Client: The target is a glycosyltransferase family 2 protein from Acinetobacter, possibly just one domain of it: MYISIGIPFFNAEKYLEDAIKSVLAQTFQNWELILVDDGSIDRSLEIARSFNDPRIRIIADGHNRRLAYRLNQIIN

The starting antibody Fv is: VH: QVQLQQPGAELVKPGASVKLSCKASGYIFTRYQINWVKQRPGQGLEWIGNIYPGVKLSNYNERFKSKATLTVDTSSSTAYMQLSSLTSDDSAVYYCARFVNQDEPENYWGQGTLVTVSA VL: EIVMTQAAPSVPVTPGESVSISCRSSKSLLFPDGEDLLYWFLQRPGQSPQLLIYRASNRYSGVPDRFSGSGSGTAFTLRISRVEAEDVGVYYCLQVKVVPKTFGAGTKLELK

In silico complex, binder last:
Amino acid sequence: MYISIGIPFFNAEKYLEDAIKSVLAQTFQNWELILVDDGSIDRSLEIARSFNDPRIRIIADGHNRRLAYRLNQIIN
Amino acid sequence: QVQLQQPGAELVKPGASVKLSCKASGYIFTRYQINWVKQRPGQGLEWIGNIYPGVKLSNYNERFKSKATLTVDTSSSTAYMQLSSLTSDDSAVYYCARFVNQDEPENYWGQGTLVTVSA
Amino acid sequence: EIVMTQAAPSVPVTPGESVSISCRSSKSLLFPDGEDLLYWFLQRPGQSPQLLIYRASNRYSGVPDRFSGSGSGTAFTLRISRVEAEDVGVYYCLQVKVVPKTFGAGTKLELK
Repeated sequence: MYISIGIPFFNAEKYLEDAIKSVLAQTFQNWELILVDDGSIDRSLEIARSFNDPRIRIIADGHNRRLAYRLNQIIN
Repeated sequence: QVQLQQPGAELVKPGASVKLSCKASGYIFTRYQINWVKQRPGQGLEWIGNIYPGVKLSNYNERFKSKATLTVDTSSSTAYMQLSSLTSDDSAVYYCARFVNQDEPENYWGQGTLVTVSA
Repeated sequence: EIVMTQAAPSVPVTPGESVSISCRSSKSLLFPDGEDLLYWFLQRPGQSPQLLIYRASNRYSGVPDRFSGSGSGTAFTLRISRVEAEDVGVYYCLQVKVVPKTFGAGTKLELK
């Protein structure tokens, strides 16, 4: 069984670390993690990049396009 | 000029603990995971675990979870592995390495530390 | 846990010959991006391991083009054309798709 996990984020420096840690710490290890930055200006993107792991992909285009747009980006 | 520097050898007694160091240089230490690998003399490679220095998160091979503890000191760019309750089965070379990333391939291995457990 | 199997513990070879080293995984290493999370390393006598092939088929920088990787899913092959004396050592496959990361037992390349 394989699971794709998408986390869109914007200015999420206070909680993004814990969200990513929770994925990495799961006993089920057959997953991919797609982190989508919606134009953050805080430390969110730096935090996302501190988890350099082959199962993680980071998408950052520098624009704030709102949650609905980013959720559609993840499922495609 | 990415480098991972490890001491060459450690001679320790059964039942003791040892803390192996891995000094990183030439890159941003907090951006890359450090993996630890065991190799007994004449035998293959075993993955012990990894640590993400920027967030101090460790994952362990279950076989080593009661044996090894991975830590980092980000101010000195140094990763550590403590091995506890040493026995002769722990006599091996222990490598620290950067060899996985999400974007580009990496191939940076320390020279290895030979741990010899001897009465 | 994904078990990595290298069926041949050693392969004797004459310089100039071509050889293939097999690696099989107990579960698919294919990742959604279309690449397999499989790596090949060479450990020469007395040295640290060094990367040869990443993501099943991509040659690492500075690795001679006589080394190539192929395969997908659960079956992978490292091919060495025109073996040279410097190719002697132990070849390991490694999967990094799931924790724990796991190595194959290694295949030793020996000159006849």

Consultant: All structures and binding outcomes here are computed predictions, with no experiment behind them.

Client: Numbering sequentially along each chain, the first step is LC Val98→Asn + Val99→Gly, in CDR-L3. Quick sanity check: gain, loss, or wash?

Consultant: A predicted wash, so the starting design remains the current lead. Neither version settles into a reliable pose, which leaves no contacts to interpret.

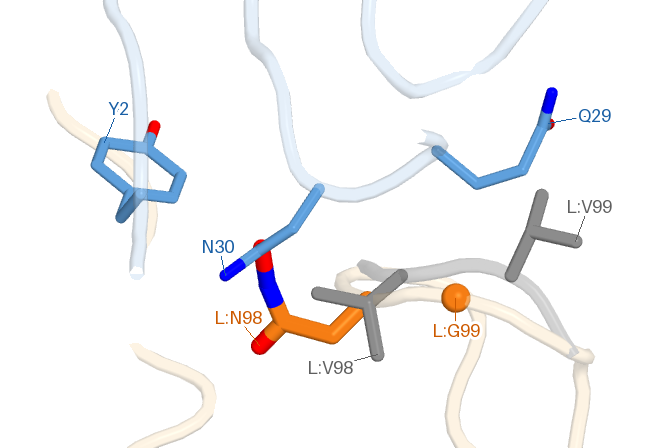
LC Val98→Asn + Val99→Gly near target Tyr2, Gln29 and Asn30, with the old binder overlaid on the new pose, old side chains gray, new ones orange and target residues blue. The close-ups each come from a single predicted structure, whose polar contacts are dashed; the description keeps to bonds found in a majority of the models.

Client: Choose one label for LC Phe31→Gln + Val96→Lys: beneficial, detrimental, or neutral.

Consultant: Detrimental, as modelled. Hydrophobic side chains in CDR-L1 and CDR-L3 become polar and charged, but with both poses uncertain, contacts cannot explain the drop.

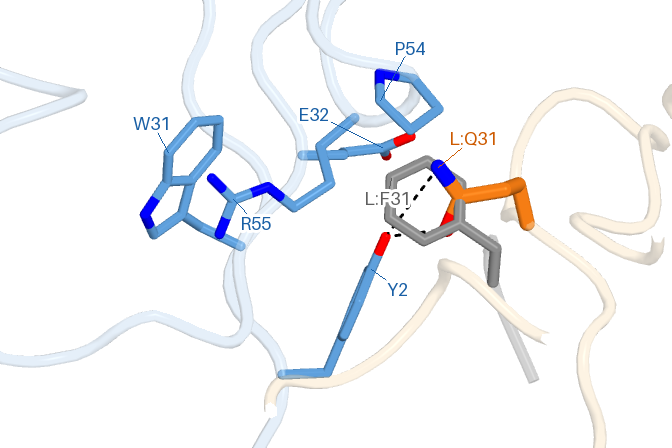
LC Phe31→Gln beside target Tyr2, Trp31 and Glu32.

Client: Say what LC Phe31→Leu + Pro32→Ser does to the interaction with the target.

Consultant: It is predicted to tighten it, and this becomes the current lead. A credible pose emerges, with LC Leu31 resting against target Tyr2 and Glu32. LC Ser32 hydrogen-bonds to that glutamate through both backbone and side chain. Proline has neither a backbone NH nor a hydroxyl, so serine plausibly suits this acidic spot, though the two mutations share the credit.

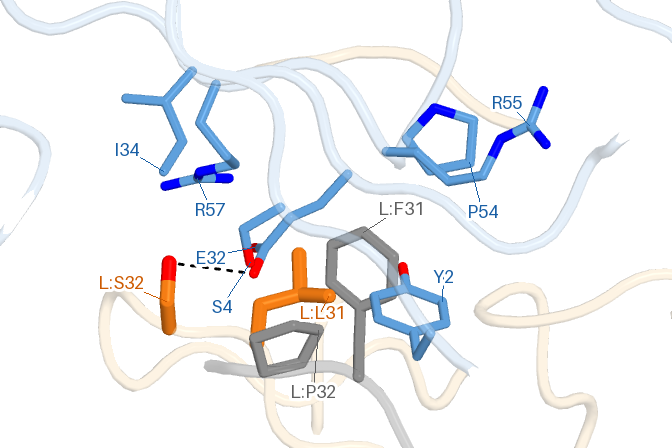
LC Phe31→Leu + Pro32→Ser near target Tyr2, Glu32 and Arg57.

Client: Where does HC Leu57→Ile + LC Leu37→Phe stand relative to the current lead?

Consultant: Far behind in predicted binding. In the lead, HC Leu57 of CDR-H2 touches target Ala25, and LC Leu37 of CDR-L1 lies against target Pro54 and Arg55. The variant has no dependable pose. Both replacements remain hydrophobic, so shape may be the problem, at either site.

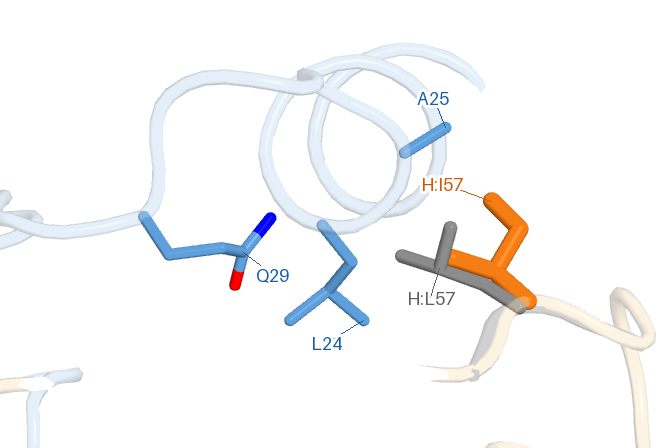
HC Leu57→Ile overlaid on the earlier pose, near target Leu24, Ala25 and Gln29.

Client: HC Asp103→Glu + LC Lys97→Arg: gain, loss, or wash?

Consultant: A large predicted gain, and both mutations carry forward. In CDR-H3, Asp103 has no stable contact, whereas the longer Glu103 forms a salt bridge with target Arg49. In CDR-L3, Arg97 keeps lysine's packing against target Tyr2 and adds a hydrogen bond to the target's Trp31 backbone. Both charges are preserved, so reach and geometry probably matter.

Elsewhere, HC Arg31 gains a salt bridge to target Glu46, and HC Val55 meets target Glu17 and Phe51. HC Asn59 lets go of target Gln29, and LC Leu31 of target Tyr2.

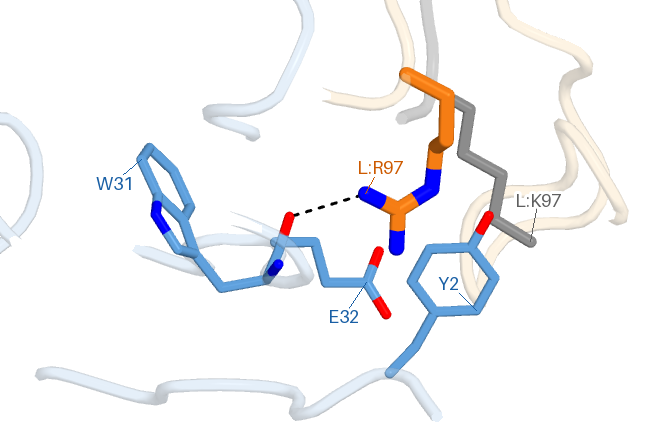
LC Lys97→Arg beside target Tyr2, Trp31 and Glu32.

Client: Is HC Tyr52→Ile beneficial, detrimental, or neutral?

Consultant: Detrimental, by prediction. This CDR-H2 tyrosine packs against target Leu24 and hydrogen-bonds to target Asp53. Isoleucine only grazes Leu24 and Phe51 and has no hydroxyl. HC Gln33 picks up a bond to Asp53, but HC Asn101 loses its bond to target Asn52. The site seems to want a ring with a polar tip.

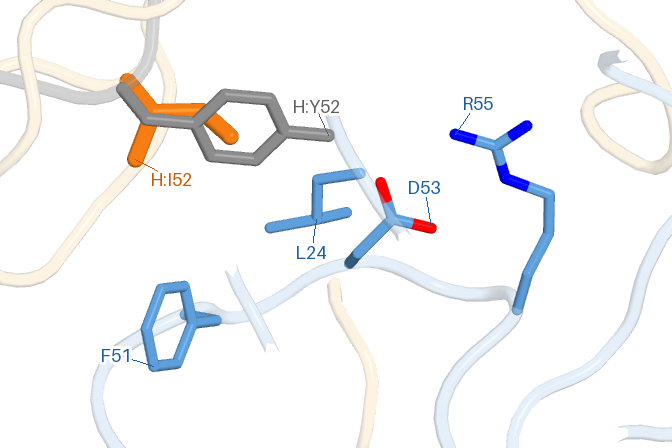
HC Tyr52→Ile among target Leu24, Phe51 and Asp53.

Client: What does LC Leu31→Asp + Leu37→Phe do to the interaction?

Consultant: It loosens it sharply in the model, and no trustworthy pose remains. LC Leu31 packs against target Glu32, which could repel an aspartate. Phenylalanine may also crowd target Pro54 and Arg55, where LC Leu37 sits. It now features in two large losses, though never alone.

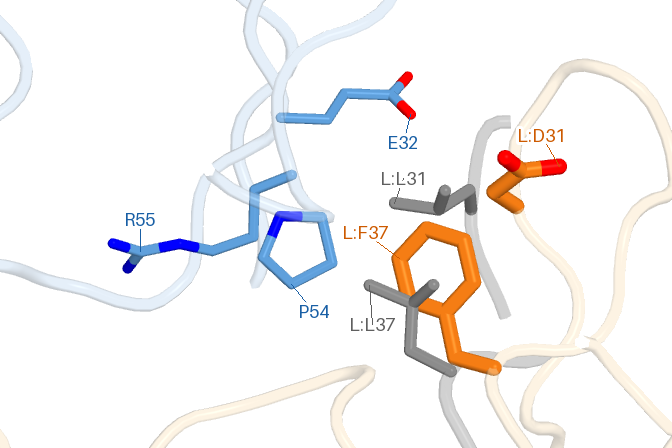
LC Leu31→Asp + Leu37→Phe near target Glu32, Pro54 and Arg55.

Client: Where does HC Gln33→Arg stand against the current lead?

Consultant: It is predicted to fall far behind. Gln33, in CDR-H1, hydrogen-bonds to the backbone of target Asn52, and with arginine the pose becomes uncertain. Target Asp53 is close, but a complementary charge is apparently of little use if the side chain is too long.

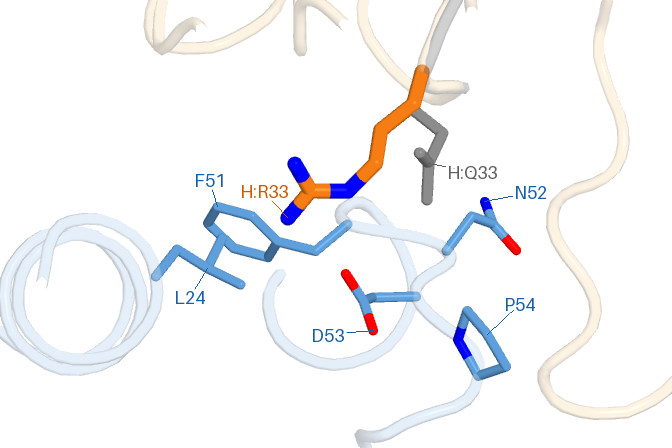
HC Gln33→Arg overlaid on the earlier pose, near target Asn52, Asp53 and Pro54.

Client: And HC Gln33→Tyr: gain, loss, or wash?

Consultant: A large computed loss. Tyrosine trades the bond to target Asn52 for packing and a hydrogen bond with target Asp53. HC Tyr52 gains contact with target Phe51 but loses its own bond to Asp53. The HC Arg31 salt bridge to target Glu46 also goes, as does HC Val55's contact with target Glu17. Together with arginine, this suggests that extra bulk here disturbs the neighbors.

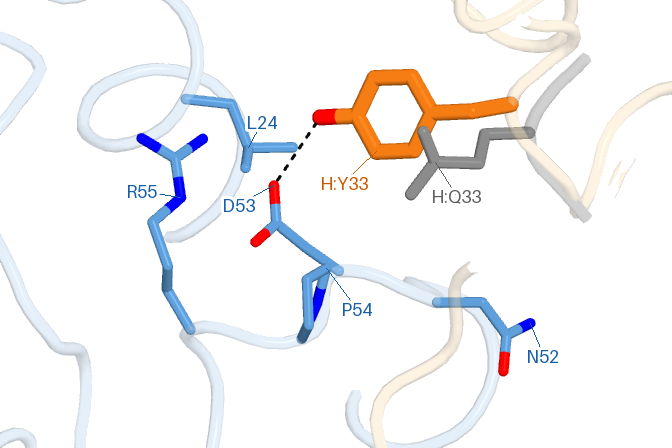
HC Gln33→Tyr beside target Asn52, Asp53 and Pro54.

Client: Which label fits HC Tyr52→Glu + LC Leu31→Arg: beneficial, detrimental, or neutral?

Consultant: Strongly detrimental in the prediction, with no convincing pose. Glutamate removes the ring from target Leu24 and puts a negative charge near target Asp53, a likely mismatch. Arginine might seem suited to target Glu32, where LC Leu31 packs, but this pairing cannot reveal its separate effect.

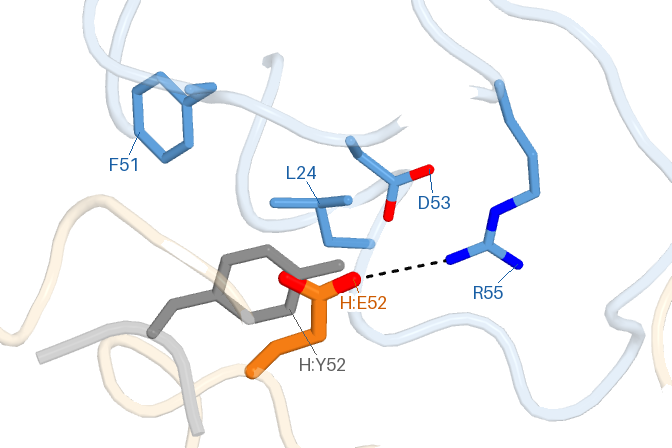
HC Tyr52→Glu near target Leu24, Asp53 and Arg55.

Client: Say what HC Asn101→Ser does to the interaction.

Consultant: It tightens the modelled interaction and gives a new current lead. In CDR-H3, asparagine both packs against and hydrogen-bonds to target Asn52. Serine keeps only the packing, while LC Val98 gains contact with target Gln29. The contacts don't fully explain the gain; perhaps a smaller residue sits more easily against this target loop.

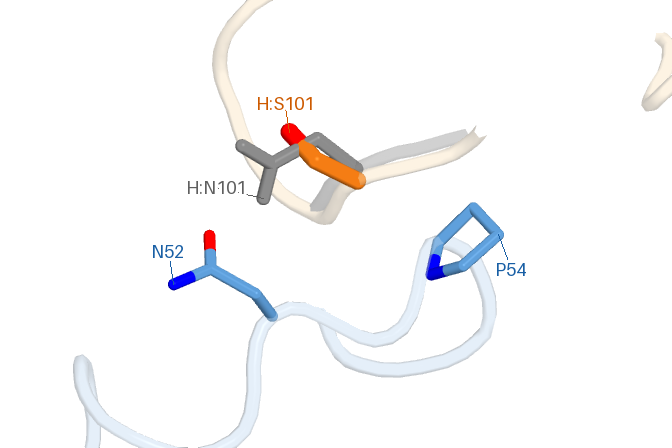
HC Asn101→Ser beside target Asn52 and Pro54.

Client: How does HC Arg31→Gly + Tyr52→Gly compare with the current lead?

Consultant: Its predicted binding is far weaker. HC Gly31 retains a backbone bond to target Asn52 but gives up arginine's salt bridge to Glu46 and packing on Ser50. HC Gly52 holds nothing steadily, forfeiting target Leu24 and Asp53. Contacts from HC Leu57 to target Ala25 and LC Ser32 to target Arg57 also vanish. HC Gln33 and Gln102 find new bonds to the target backbone, which apparently cannot replace two large side chains.

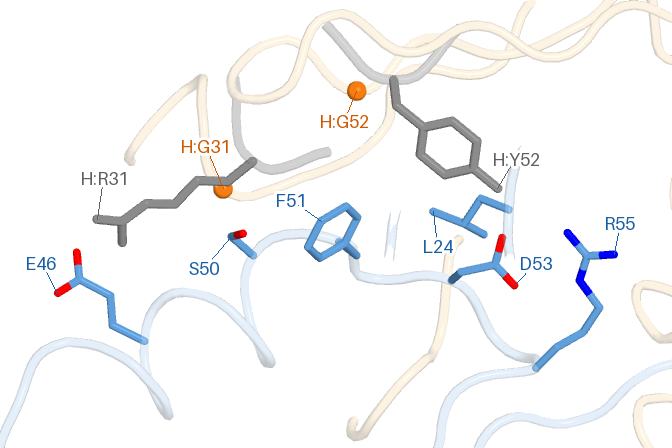
HC Arg31→Gly + Tyr52→Gly near target Leu24, Glu46, Ser50 and Asp53.

Client: Quick check on LC Leu31→Ala + Tyr39→Thr: gain, loss, or wash?

Consultant: A large loss is predicted. Alanine hardly reaches target Glu32, and threonine loses tyrosine's light touch on target Pro54. LC Leu37 also comes off Pro54, suggesting that Tyr39 may support its neighbors. Other contacts shift, including new packing of HC Leu57 on target Lys21 and HC Glu103 on target Ile58, but shrinking both CDR-L1 residues probably leaves a poorer fit.

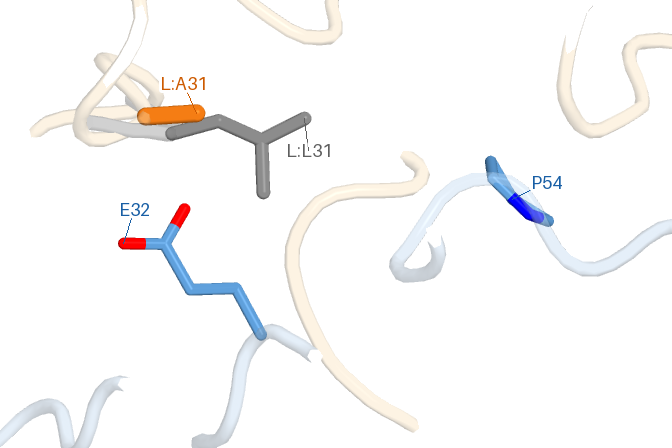
LC Leu31→Ala near target Glu32 and Pro54.

Client: Choose a label for HC Gly54→Arg + Val100→Pro: beneficial, detrimental, or neutral.

Consultant: Beneficial, as computed, so this is now the current lead. Glycine in CDR-H2 has no lasting contact, whereas HC Arg54 lies along target Glu17, Ser50 and Phe51 and forms a salt bridge with Glu17. HC Pro100 touches target Pro54 less than valine does, but may stiffen CDR-H3.

HC Arg31 and Ser101 add hydrogen bonds to target Asn52, and HC Gln33 adds one to target Asp53. HC Val55 loses a backbone bond to target Lys21, and LC Val98 leaves target Gln29. Arginine is the more visible contributor, but neither mutation appears alone.

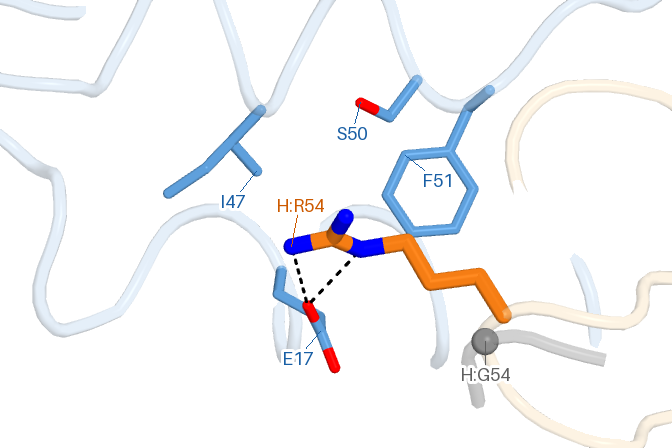
HC Gly54→Arg beside target Glu17, Ser50 and Phe51.

Client: What does HC Tyr32→His + Gln102→Leu do to the interaction?

Consultant: Nothing notable; the predicted interaction holds, and the lead is unchanged. Histidine packs against target Asn52 as tyrosine does. Leucine keeps contact with target Pro54 and Arg57 but drops glutamine's packing on Ile56 and its bond to the Pro54 backbone. Those two contacts look dispensable, unless the mutations offset each other.

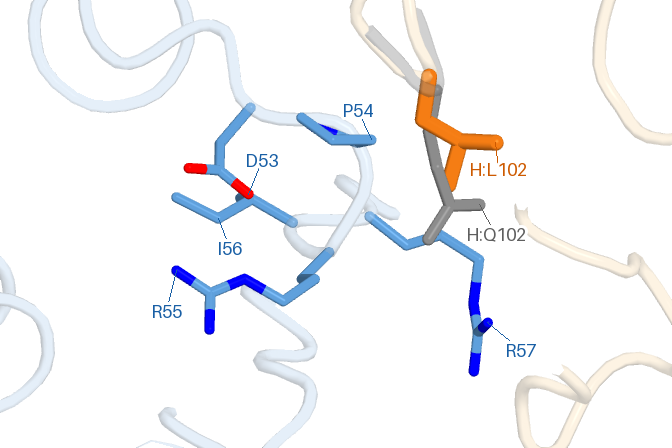
HC Gln102→Leu near target Pro54, Ile56 and Arg57.

Client: Where does HC Ser101→Arg stand relative to the current lead?

Consultant: Behind it, in predicted binding. Arginine keeps serine's bond and packing with target Asn52 and adds a bond to the target's Ile56 backbone, but no longer packs against Asp53. HC Gln102 loses its hold on target Pro54 and Ile56. Crowding is a plausible cause, since serine also outperforms the larger asparagine here.

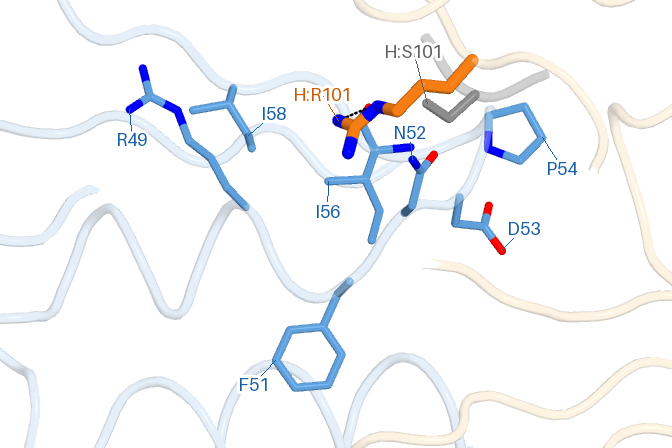
HC Ser101→Arg near target Asn52, Asp53, Pro54 and Ile56.

Client: HC Tyr52→Trp + LC Ser32→Phe: gain, loss, or wash?

Consultant: A predicted loss. Tryptophan packs against target Leu24 and Asp53 but lacks tyrosine's hydrogen bond to Asp53. Phenylalanine keeps the backbone bond to target Glu32 while losing serine's side-chain bonds to Glu32 and Arg57. LC Arg97 gains a salt bridge to target Glu32, which seemingly does not make up for two missing hydroxyls.

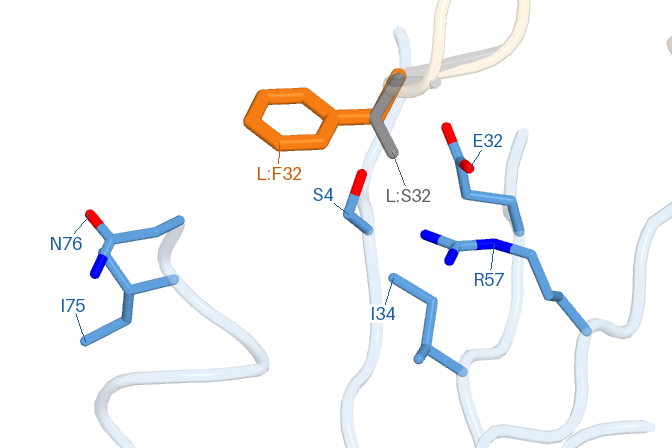
LC Ser32→Phe near target Glu32, Ile34 and Arg57.

Client: Which design comes out best overall?

Consultant: The one carrying HC Gly54→Arg + Val100→Pro + Asn101→Ser + Asp103→Glu and LC Phe31→Leu + Pro32→Ser + Lys97→Arg. It has a confidently modelled interface and is predicted to bind far better than the start.

Its sequence is: VH: QVQLQQPGAELVKPGASVKLSCKASGYIFTRYQINWVKQRPGQGLEWIGNIYPRVKLSNYNERFKSKATLTVDTSSSTAYMQLSSLTSDDSAVYYCARFPSQEEPENYWGQGTLVTVSA VL: EIVMTQAAPSVPVTPGESVSISCRSSKSLLLSDGEDLLYWFLQRPGQSPQLLIYRASNRYSGVPDRFSGSGSGTAFTLRISRVEAEDVGVYYCLQVRVVPKTFGAGTKLELK

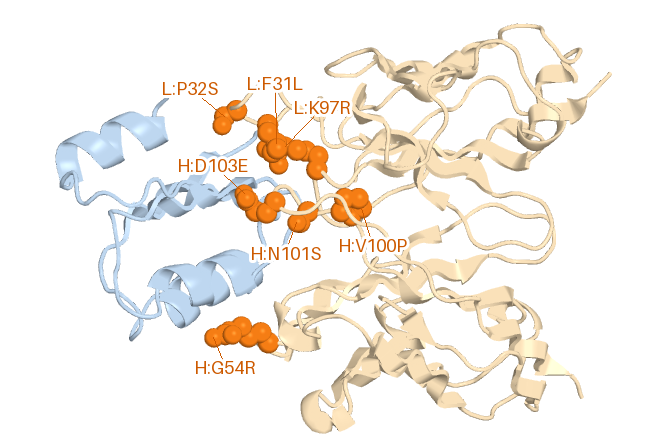
The whole final complex, with the target pale blue, the binder pale orange and side chains that differ from the start as orange spheres.

Client: So what does this target want from a binder?

Consultant: The predictions favor a close, polar fit around the target loop from Asn52 to Arg55. That means glutamine at HC 33, a small serine at HC 101, and tyrosine at HC 52 to span target Leu24 and Asp53. These positions have the clearest support, from single mutations.

On the target's helices, they favor arginines at HC 31 and 54 facing Glu46 and Glu17, with HC Val55 and Leu57 packing alongside. Along its strands, they favor LC Leu31 against Glu32, the LC Ser32 hydroxyl between Glu32 and Arg57, and LC Asp33 paired with Arg57. LC Arg97 reaches target Tyr2 and Trp31, and LC Leu37 covers target Pro54 and Arg55. HC Glu103 ends up against target Ile58, so its earlier salt bridge may not be essential. HC 32 and 102 appear more tolerant.

The predictions argue against extra bulk at HC 33 or 101 and against replacing HC Tyr52. With less certainty, because the mutations come in pairs, they also disfavor phenylalanine at LC 32 or 37, charged or tiny residues at LC 31, and trimming HC Arg31 or LC Tyr39. A new contact seems worthwhile mainly when the surrounding fit survives it.